Target, subtilisin inhibitor 1 from Poaceae: MAGADPTRTSWPEVVGIPATPAVMKINHDRSDVAIEVLPDGTKVPKGFNAKRVRVFFDAKESQGLVVRTPVVG

Starting nanobody, numbered sequentially along the chain: QVQLQESGGGLVQAGGSLRLSCAASGYPISKAIMGWYRQAPGKEREFVAAIDWGGFLYYADSVKGRFTISRDNAKNTVYLQMNSLKPEDTAVYYCAALIIRGGILYSYWGQGTQVTVSS

Structure prediction before any mutation:
């Protein structure tokens, strides 16, 4: 099975927290997804991927706070 | 090529202390999220502590005030100082590195070191 919460597709609770605990949470919940950790403003290719979660963080902050809800896609 | 080697486990009486070490090779720990996890018999692996590339520290509630994570970047080694140990802390302790390469998170794990706390 693919982690502690294998059907989870969205992590609204991590918006505004540092990227570190956010990626640790997502990795624990869905060990089957590739997690992309990207500065806010990074242009990404269009398309849906059921095995991908992108985490956008504010690169202007020392802790790198998450700025959007990470979602599968 | 990333390798993690834990050491420092053992048997200790309740109330005692141990220091765990995790020597890393193949990647500078200053650029990783370095963490400790533990797994007791019959239980799921659980988060204990982490230090990120910015030096920010994170702890599970069950260990706050008793455990301290630290690192020595020159030795590429992360430590877990465990004080006021309880029988409930008995577990195999694993070192983990979470590393971002090309924007993608990769996880690497050590083999674990046993900690046994007797009453």
């Amino acid at each position: 099975m693919a982690g502690a919460d294998p059907t989870r597709t969205s992590w609204p609770e991590v918006v505004g927290i540092p990227a570190t605990p956010a990626v640790m949470k997502i990795n624990h919940d869905r060990s089957d997804v590739a997690i992309e950790v990207l500065p806010d403003g990074t242009k990404v290719p269009k398309g849906f991927n059921a095995k991908r979660v992108r985490v956008f963080f504010d690169a202007k902050e020392s802790q790198g706070l998450v700025v959007r809800t990470p979602v599968v896609g | 090529q990333v390798q993690l080697q834990e050491s420092g486990g053992g048997l200790v009486q309740a109330g005692g202390s141990l220091r765990l070490s995790c020597a890393a090779s193949g990647y500078p720990i200053s650029k990783a999220i370095m963490g400790w996890y533990r797994q007791a018999p019959g239980k799921e692996r659980e988060f204990v502590a982490a230090i990120d590339w910015g030096g920010f520290l994170y702890y599970a509630d069950s260990v706050k005030g008793r455990f301290t994570i630290s690192r020595d970047n020159a030795k590429n080694t992360v430590y877990l100082q465990m004080n006021s140990l309880k029988p409930e802390d008995t577990a195999v302790y694993y070192c983990a590195a979470l590393i971002i390469r090309g924007g993608i998170l990769y996880s690497y794990w050590g083999q674990g070191t046993q900690v046994t706390v007797s009453s």

All structures and binding changes described here were computed by a model that evaluated predicted interfaces, and none was measured.

## Round 1: positions 56 and 104

When we mutated nanobody phenylalanine 56 to leucine and isoleucine 104 to proline, predicted binding became much looser. In the parent, Phe56 of CDR2 lay against target Gln63, and Ile104 of CDR3 grazed target Ile35 and Glu36. The variant could not be placed reliably on the target. Proline may have distorted the backbone between binder Gly103 and Leu105, both hydrogen-bonded to the target, although neither mutation was tested alone.

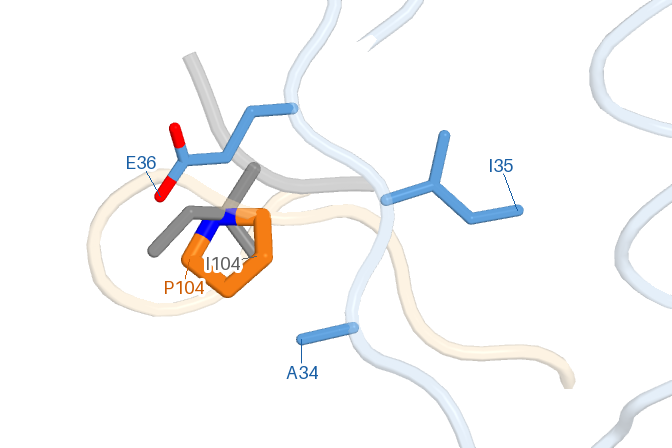
Isoleucine 104 to proline, with the old side chain in gray, the new one in orange, and target Ala34, Ile35 and Glu36 in blue. Each close-up shows one of several predicted models, with close polar atoms joined by dashes; a bond that most other predictions lack is treated as absent in the text.

## Round 2: positions 56 and 100

In the variant combining phenylalanine 56 to leucine with isoleucine 100 to glutamate, predicted recognition was far poorer than in the parent. Binder Ile100 had rested on target Val37, and no dependable binding mode remained. A carboxylate would be a poor partner for that nonpolar side chain, but losing the aromatic ring at 56, as in round 1, could also have been responsible.

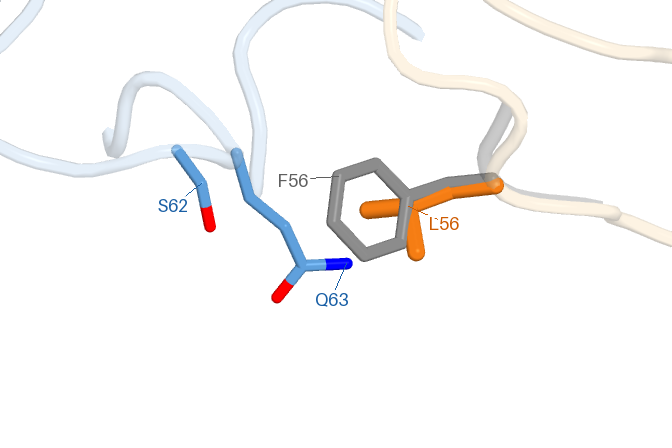
Phenylalanine 56 to leucine, superimposed on the parent's pose, with target Ser62 and Gln63.

## Round 3: positions 56 and 103

Checked in silico, phenylalanine 56 to serine with glycine 103 to lysine looked like a large downgrade. The parent's Gly103 formed a main-chain hydrogen bond with target Val37, whereas the variant's contacts were too uncertain to assign. Serine probably offered too little surface to target Gln63, and a long, charged lysine may have been hard to accommodate where the two backbones met.

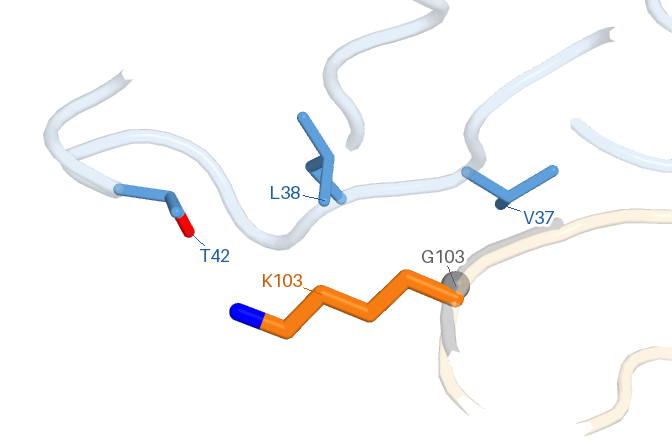
Glycine 103 to lysine, with target Val37, Leu38 and Thr42.

## Round 4: positions 101 and 103

Introducing arginine 101 to isoleucine and glycine 103 to serine gave tighter predicted binding, and this variant became the parent. Binder Ser103 kept the backbone hydrogen bond with target Val37, while position 101 made no lasting target contact before or after. The contacts therefore did not explain the gain. Serine is less flexible than glycine and might have steadied CDR3, but either mutation could have contributed.

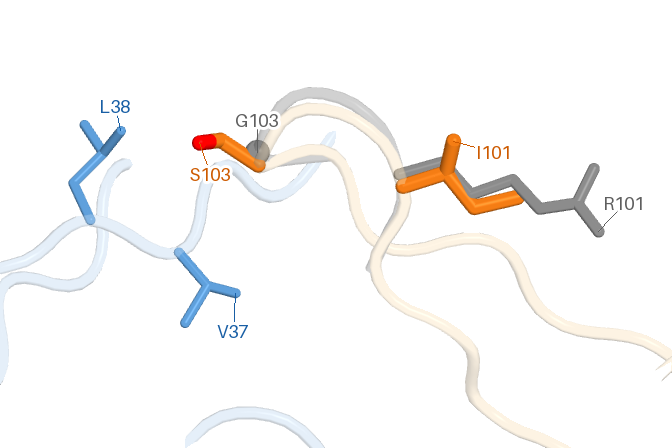
Glycine 103 to serine and arginine 101 to isoleucine, with target Val37 and Leu38.

## Round 5: positions 52 and 56

With aspartate 52 changed to serine and phenylalanine 56 to glutamate, modelled recognition fell far below the parent's. Binder Asp52 had both pressed against target Thr20 and hydrogen-bonded to it, and the variant yielded no trustworthy complex. The shorter serine may have failed to reach the threonine, while glutamate replaced a broad packing surface with a flexible charge, so two CDR2 contacts were at risk together.

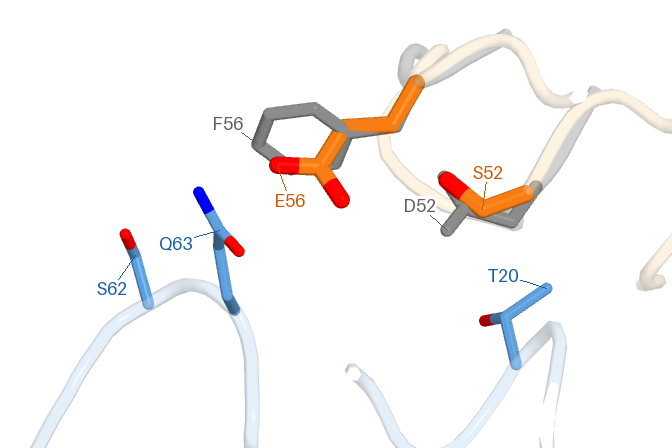
Aspartate 52 to serine and phenylalanine 56 to glutamate, with target Thr20, Ser62 and Gln63.

## Round 6: positions 98 and 107

Evaluated computationally, leucine 98 to serine with serine 107 to leucine appeared to be a major setback. Binder Leu98 had packed against target Met24, a contact that serine did not maintain. Leu107 only brushed target Asn27, as Ser107 had. Elsewhere, binder Ser103 gained contact with target Leu38, and binder Leu105 exchanged target Asn27 for Val37. These shifts apparently could not offset the loss of hydrophobic cover on the methionine.

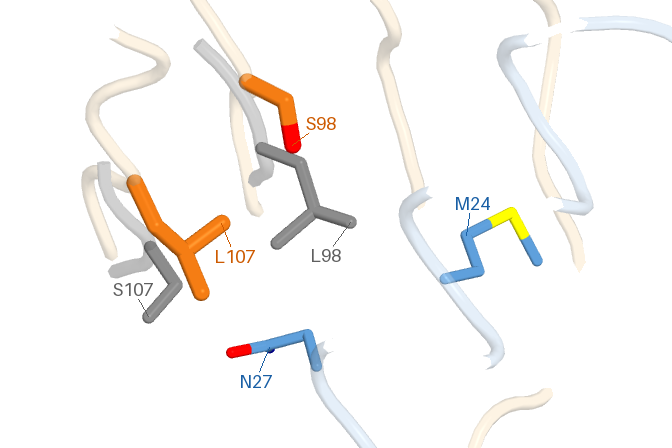
Leucine 98 to serine and serine 107 to leucine, with target Met24 and Asn27.

## Round 7: positions 103, 104 and 107

When we mutated serine 103 to methionine, isoleucine 104 to tyrosine and serine 107 to leucine, the model predicted much weaker binding. In the parent, Ser103 bonded to the backbone of target Val37, and the other two residues touched the target only lightly. No reliable arrangement emerged for the variant. Three larger side chains may have crowded or reshaped CDR3, though their effects could not be separated.

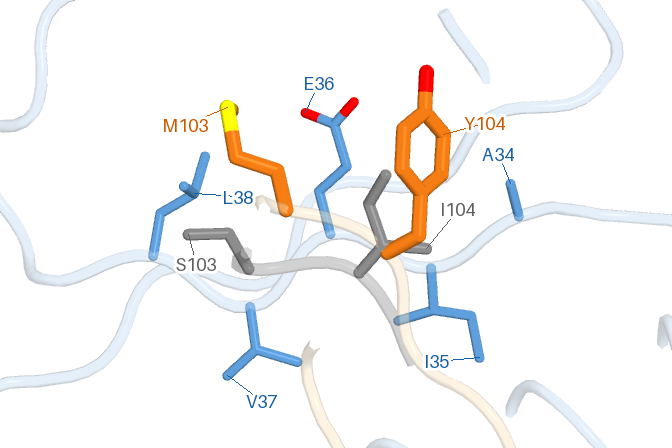
Serine 103 to methionine and isoleucine 104 to tyrosine, with the target strand from Ala34 to Leu38.

## Round 8: positions 29 and 53

In the variant carrying isoleucine 29 to valine and tryptophan 53 to glycine, predicted recognition improved over the parent, and both mutations were carried forward. Binder position 29 had no persistent target contact in either form. Binder Trp53 had skimmed target Thr20, and glycine gave up even that. Removing a bulky, little-used ring may have let CDR2 settle more comfortably, but no new contact accounted for the gain.

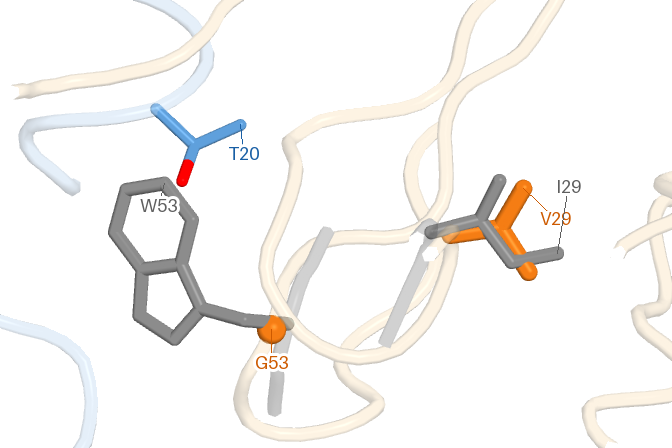
Tryptophan 53 to glycine and isoleucine 29 to valine, with target Thr20.

## Round 9: positions 58 and 105

In silico, tyrosine 58 to phenylalanine with leucine 105 to asparagine looked like a severe downgrade. Binder Phe58 retained the tyrosine's contacts with target Pro18, Thr20 and Pro21. Binder Leu105 had nestled against target Val23, Asn27 and Ile35 while pairing with the Ile35 backbone. Asparagine instead hydrogen-bonded to the backbone of target Val33 and Ile35 and lay against Ala34 and Ile35.

Binder Leu98 and Ser107 picked up interactions with target Asn27, but binder Ile100 and Ser103 both lost hold of target Val37. This suggested that the new polar bonds were a poor trade for the loop's original fit, although the missing hydroxyl at 58 may also have mattered.

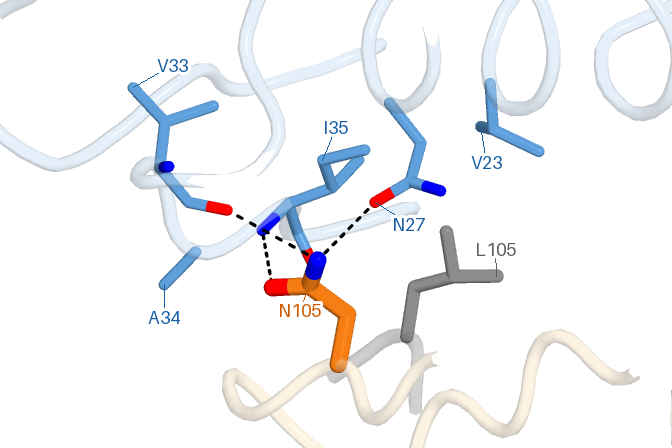
Leucine 105 to asparagine, with target Val23, Asn27, Val33, Ala34 and Ile35.

## Round 10: positions 52 and 103

Introducing aspartate 52 to glutamate and serine 103 to glycine greatly loosened predicted binding. Both positions kept their hydrogen bonds, to target Thr20 and Val37 respectively. However, binder Tyr37, Phe56 and Tyr58 lost their respective contacts with target Met24, Ser62 and Pro18. Glutamate's extra methylene may have preserved its own bond while displacing neighbouring residues, and restoring glycine may have undone some of the gain from round 4.

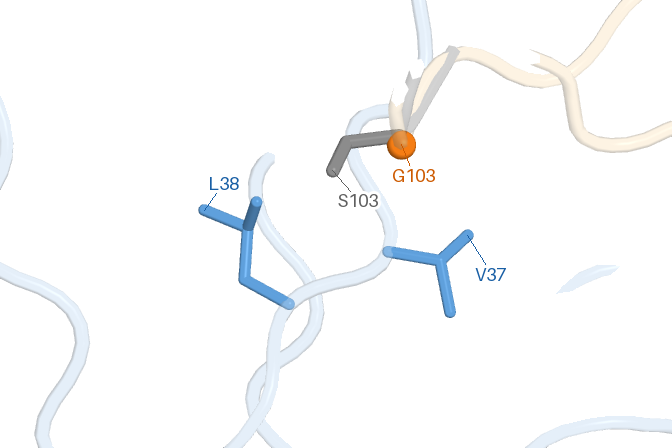
Serine 103 to glycine, with target Val37 and Leu38.

## Round 11: positions 98, 105 and 107

In the variant with leucine 98 to valine, leucine 105 to glutamine and serine 107 to isoleucine, computed recognition was far poorer than in the parent. The two binder leucines had covered a largely nonpolar patch including target Met24, Val23 and Ile35, with Ser107 at its margin. The model found no convincing placement for the variant, plausibly because one leucine was shortened and the other made polar.

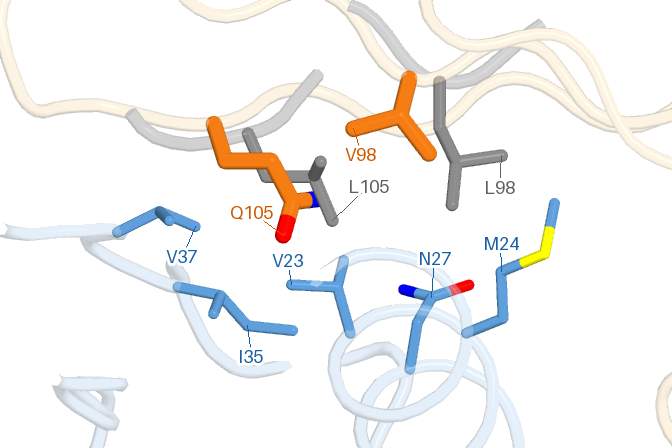
Leucine 105 to glutamine and leucine 98 to valine, with target Val23, Met24, Asn27, Ile35 and Val37.

## Round 12: positions 58 and 100

Checked by computation, tyrosine 58 to phenylalanine with isoleucine 100 to phenylalanine appeared much worse than the parent. Binder Phe58 still met target Pro18, Thr20 and Pro21, binder Phe100 still met target Val37, and binder Ile104 added packing against target Ala34. The contacts thus left the decline unexplained. Both variants lacking the hydroxyl at 58 fared badly, but each carried a second mutation.

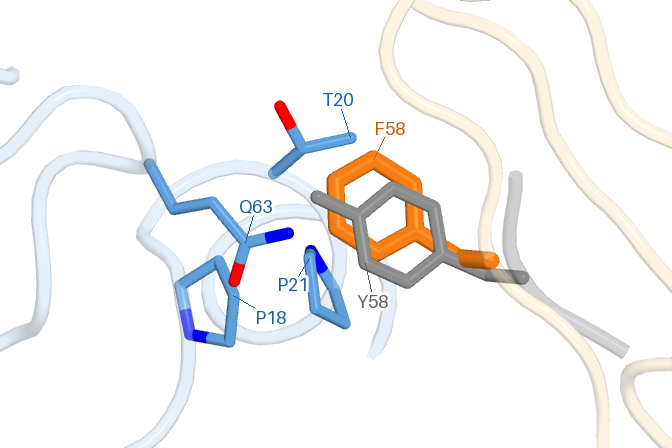
Tyrosine 58 to phenylalanine, with target Pro18, Thr20, Pro21 and Gln63.

## Round 13: positions 53 and 56

When we changed glycine 53 to phenylalanine and phenylalanine 56 to asparagine, expected binding weakened sharply. Binder Phe56 had leaned on target Ser62 and Gln63, whereas asparagine held neither, and binder Tyr58 lost target Pro18. Position 53 remained without a stable partner. A small polar side chain apparently could not replace the ring against this target loop, though renewed bulk at 53 may have added to the cost.

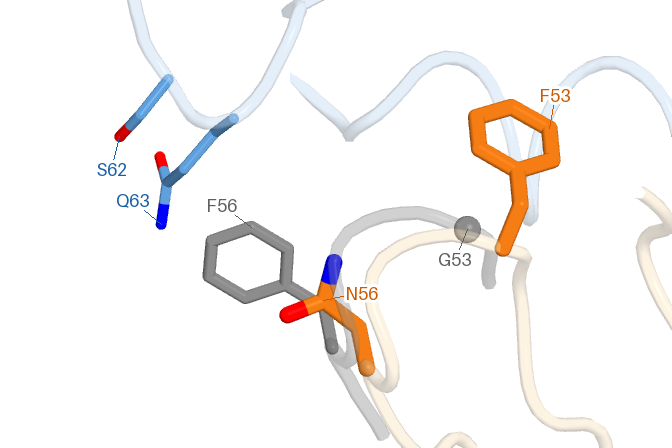
Phenylalanine 56 to asparagine and glycine 53 to phenylalanine, with target Ser62 and Gln63.

## Round 14: positions 31, 98 and 104

In the variant combining lysine 31 to serine, leucine 98 to phenylalanine and isoleucine 104 to leucine, modelled recognition surpassed the parent's, and all three mutations were retained. Binder Phe98 kept target Met24 and also reached Asn27, which binder Leu105 relinquished. Binder Leu104 lightly touched target Ala34 as well as Ile35 and Glu36, and position 31 still had no regular contact. The broader ring at 98 plausibly covered the target helix better, but its contribution was not isolated.

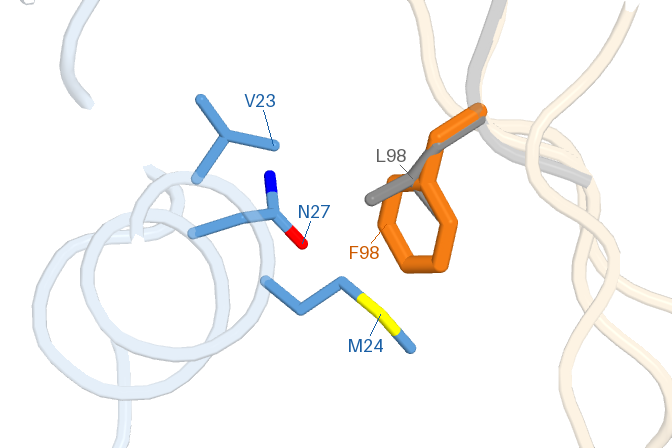
Leucine 98 to phenylalanine, with target Val23, Met24 and Asn27.

## Round 15: positions 52 and 105

Tested in silico, aspartate 52 to alanine with leucine 105 to valine looked like a steep downgrade. The parent's Asp52 bonded to target Thr20 and its Leu105 sat on target Val23 and Ile35, but the variant's orientation was uncertain. Alanine cannot form a side-chain hydrogen bond, and valine, although hydrophobic, may have been too short to fill the space between the target's helix and strand.

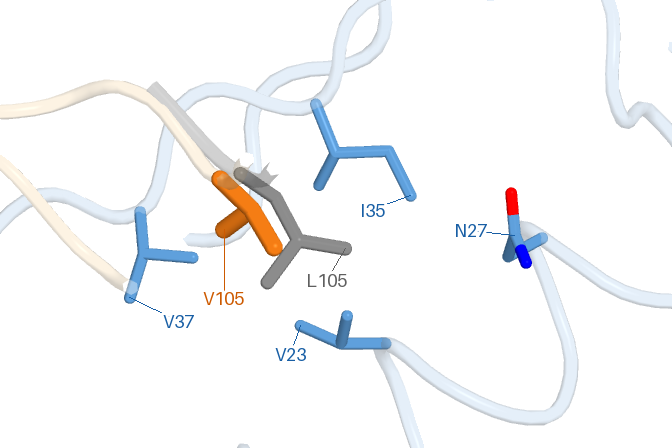
Leucine 105 to valine, with target Val23, Asn27, Ile35 and Val37.

## Round 16: positions 50 and 104

Introducing alanine 50 to valine and leucine 104 to valine gave far looser predicted binding, so the parent was kept. Binder Ala50 had lain directly against target Met24, while binder Leu104 only grazed the target strand. No credible complex was obtained. A branched side chain at 50 may have crowded the methionine, although an effect of the mutation at 104 could not be excluded.

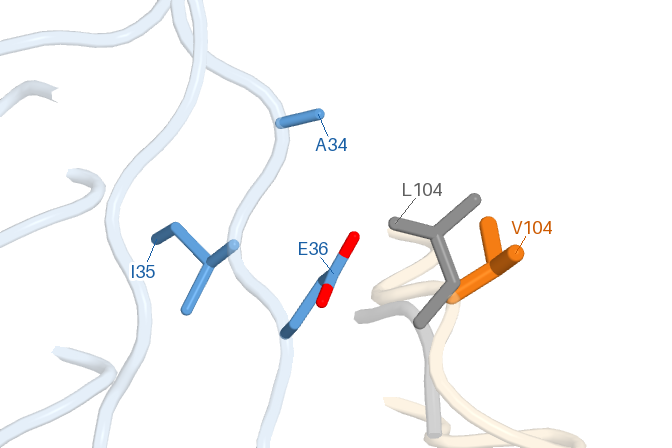
Leucine 104 to valine, superimposed on the parent's pose, with target Ala34, Ile35 and Glu36.

## Best design and target preferences

The round 14 variant was the best overall, with predicted binding far better than that of the starting nanobody. It combined the mutations of rounds 4, 8 and 14.

Final nanobody: QVQLQESGGGLVQAGGSLRLSCAASGYPVSSAIMGWYRQAPGKEREFVAAIDGGGFLYYADSVKGRFTISRDNAKNTVYLQMNSLKPEDTAVYYCAAFIIIGSLLYSYWGQGTQVTVSS

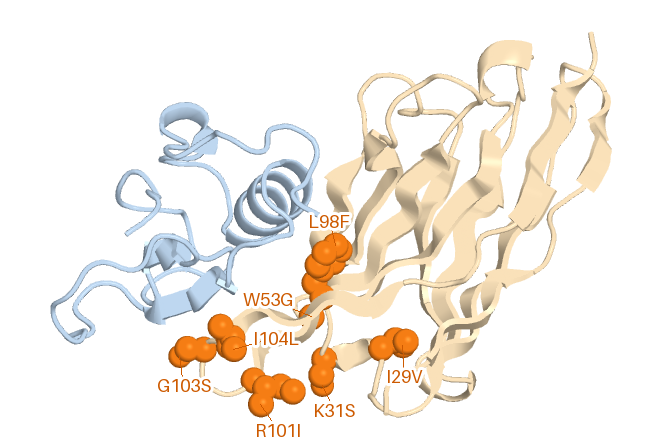
The final complex, with the target in pale blue, the nanobody in pale orange and side chains that differ from the start as orange spheres.

The predictions favored hydrophobic cover around target Met24, supplied by binder Ile33, Tyr37, Phe47, a small Ala50 and a large Phe98. Nearby, they favored a short hydrogen-bonding aspartate at 52 for target Thr20, tyrosine at 58 against target Pro18, Thr20 and Pro21, and phenylalanine at 56 against target Ser62 and Gln63. Binder Arg45 added a backbone hydrogen bond to target His28. Along the target strand, the preferred CDR3 paired the backbones of Ser103 and Leu105 with target Val37 and Ile35, reinforced by the aliphatic side chains of binder Ile100 and Leu105.

The predictions disfavored replacing binder Asp52, removing the ring at 56 or the hydroxyl at 58, shortening 98 or 105 or making them polar, and adding bulk at 50 or 107. Long side chains at 103, glutamate or phenylalanine at 100, and proline, tyrosine or valine at 104 also appeared only in poorer variants. Because every round combined mutations, each of these single-position preferences remained an inference.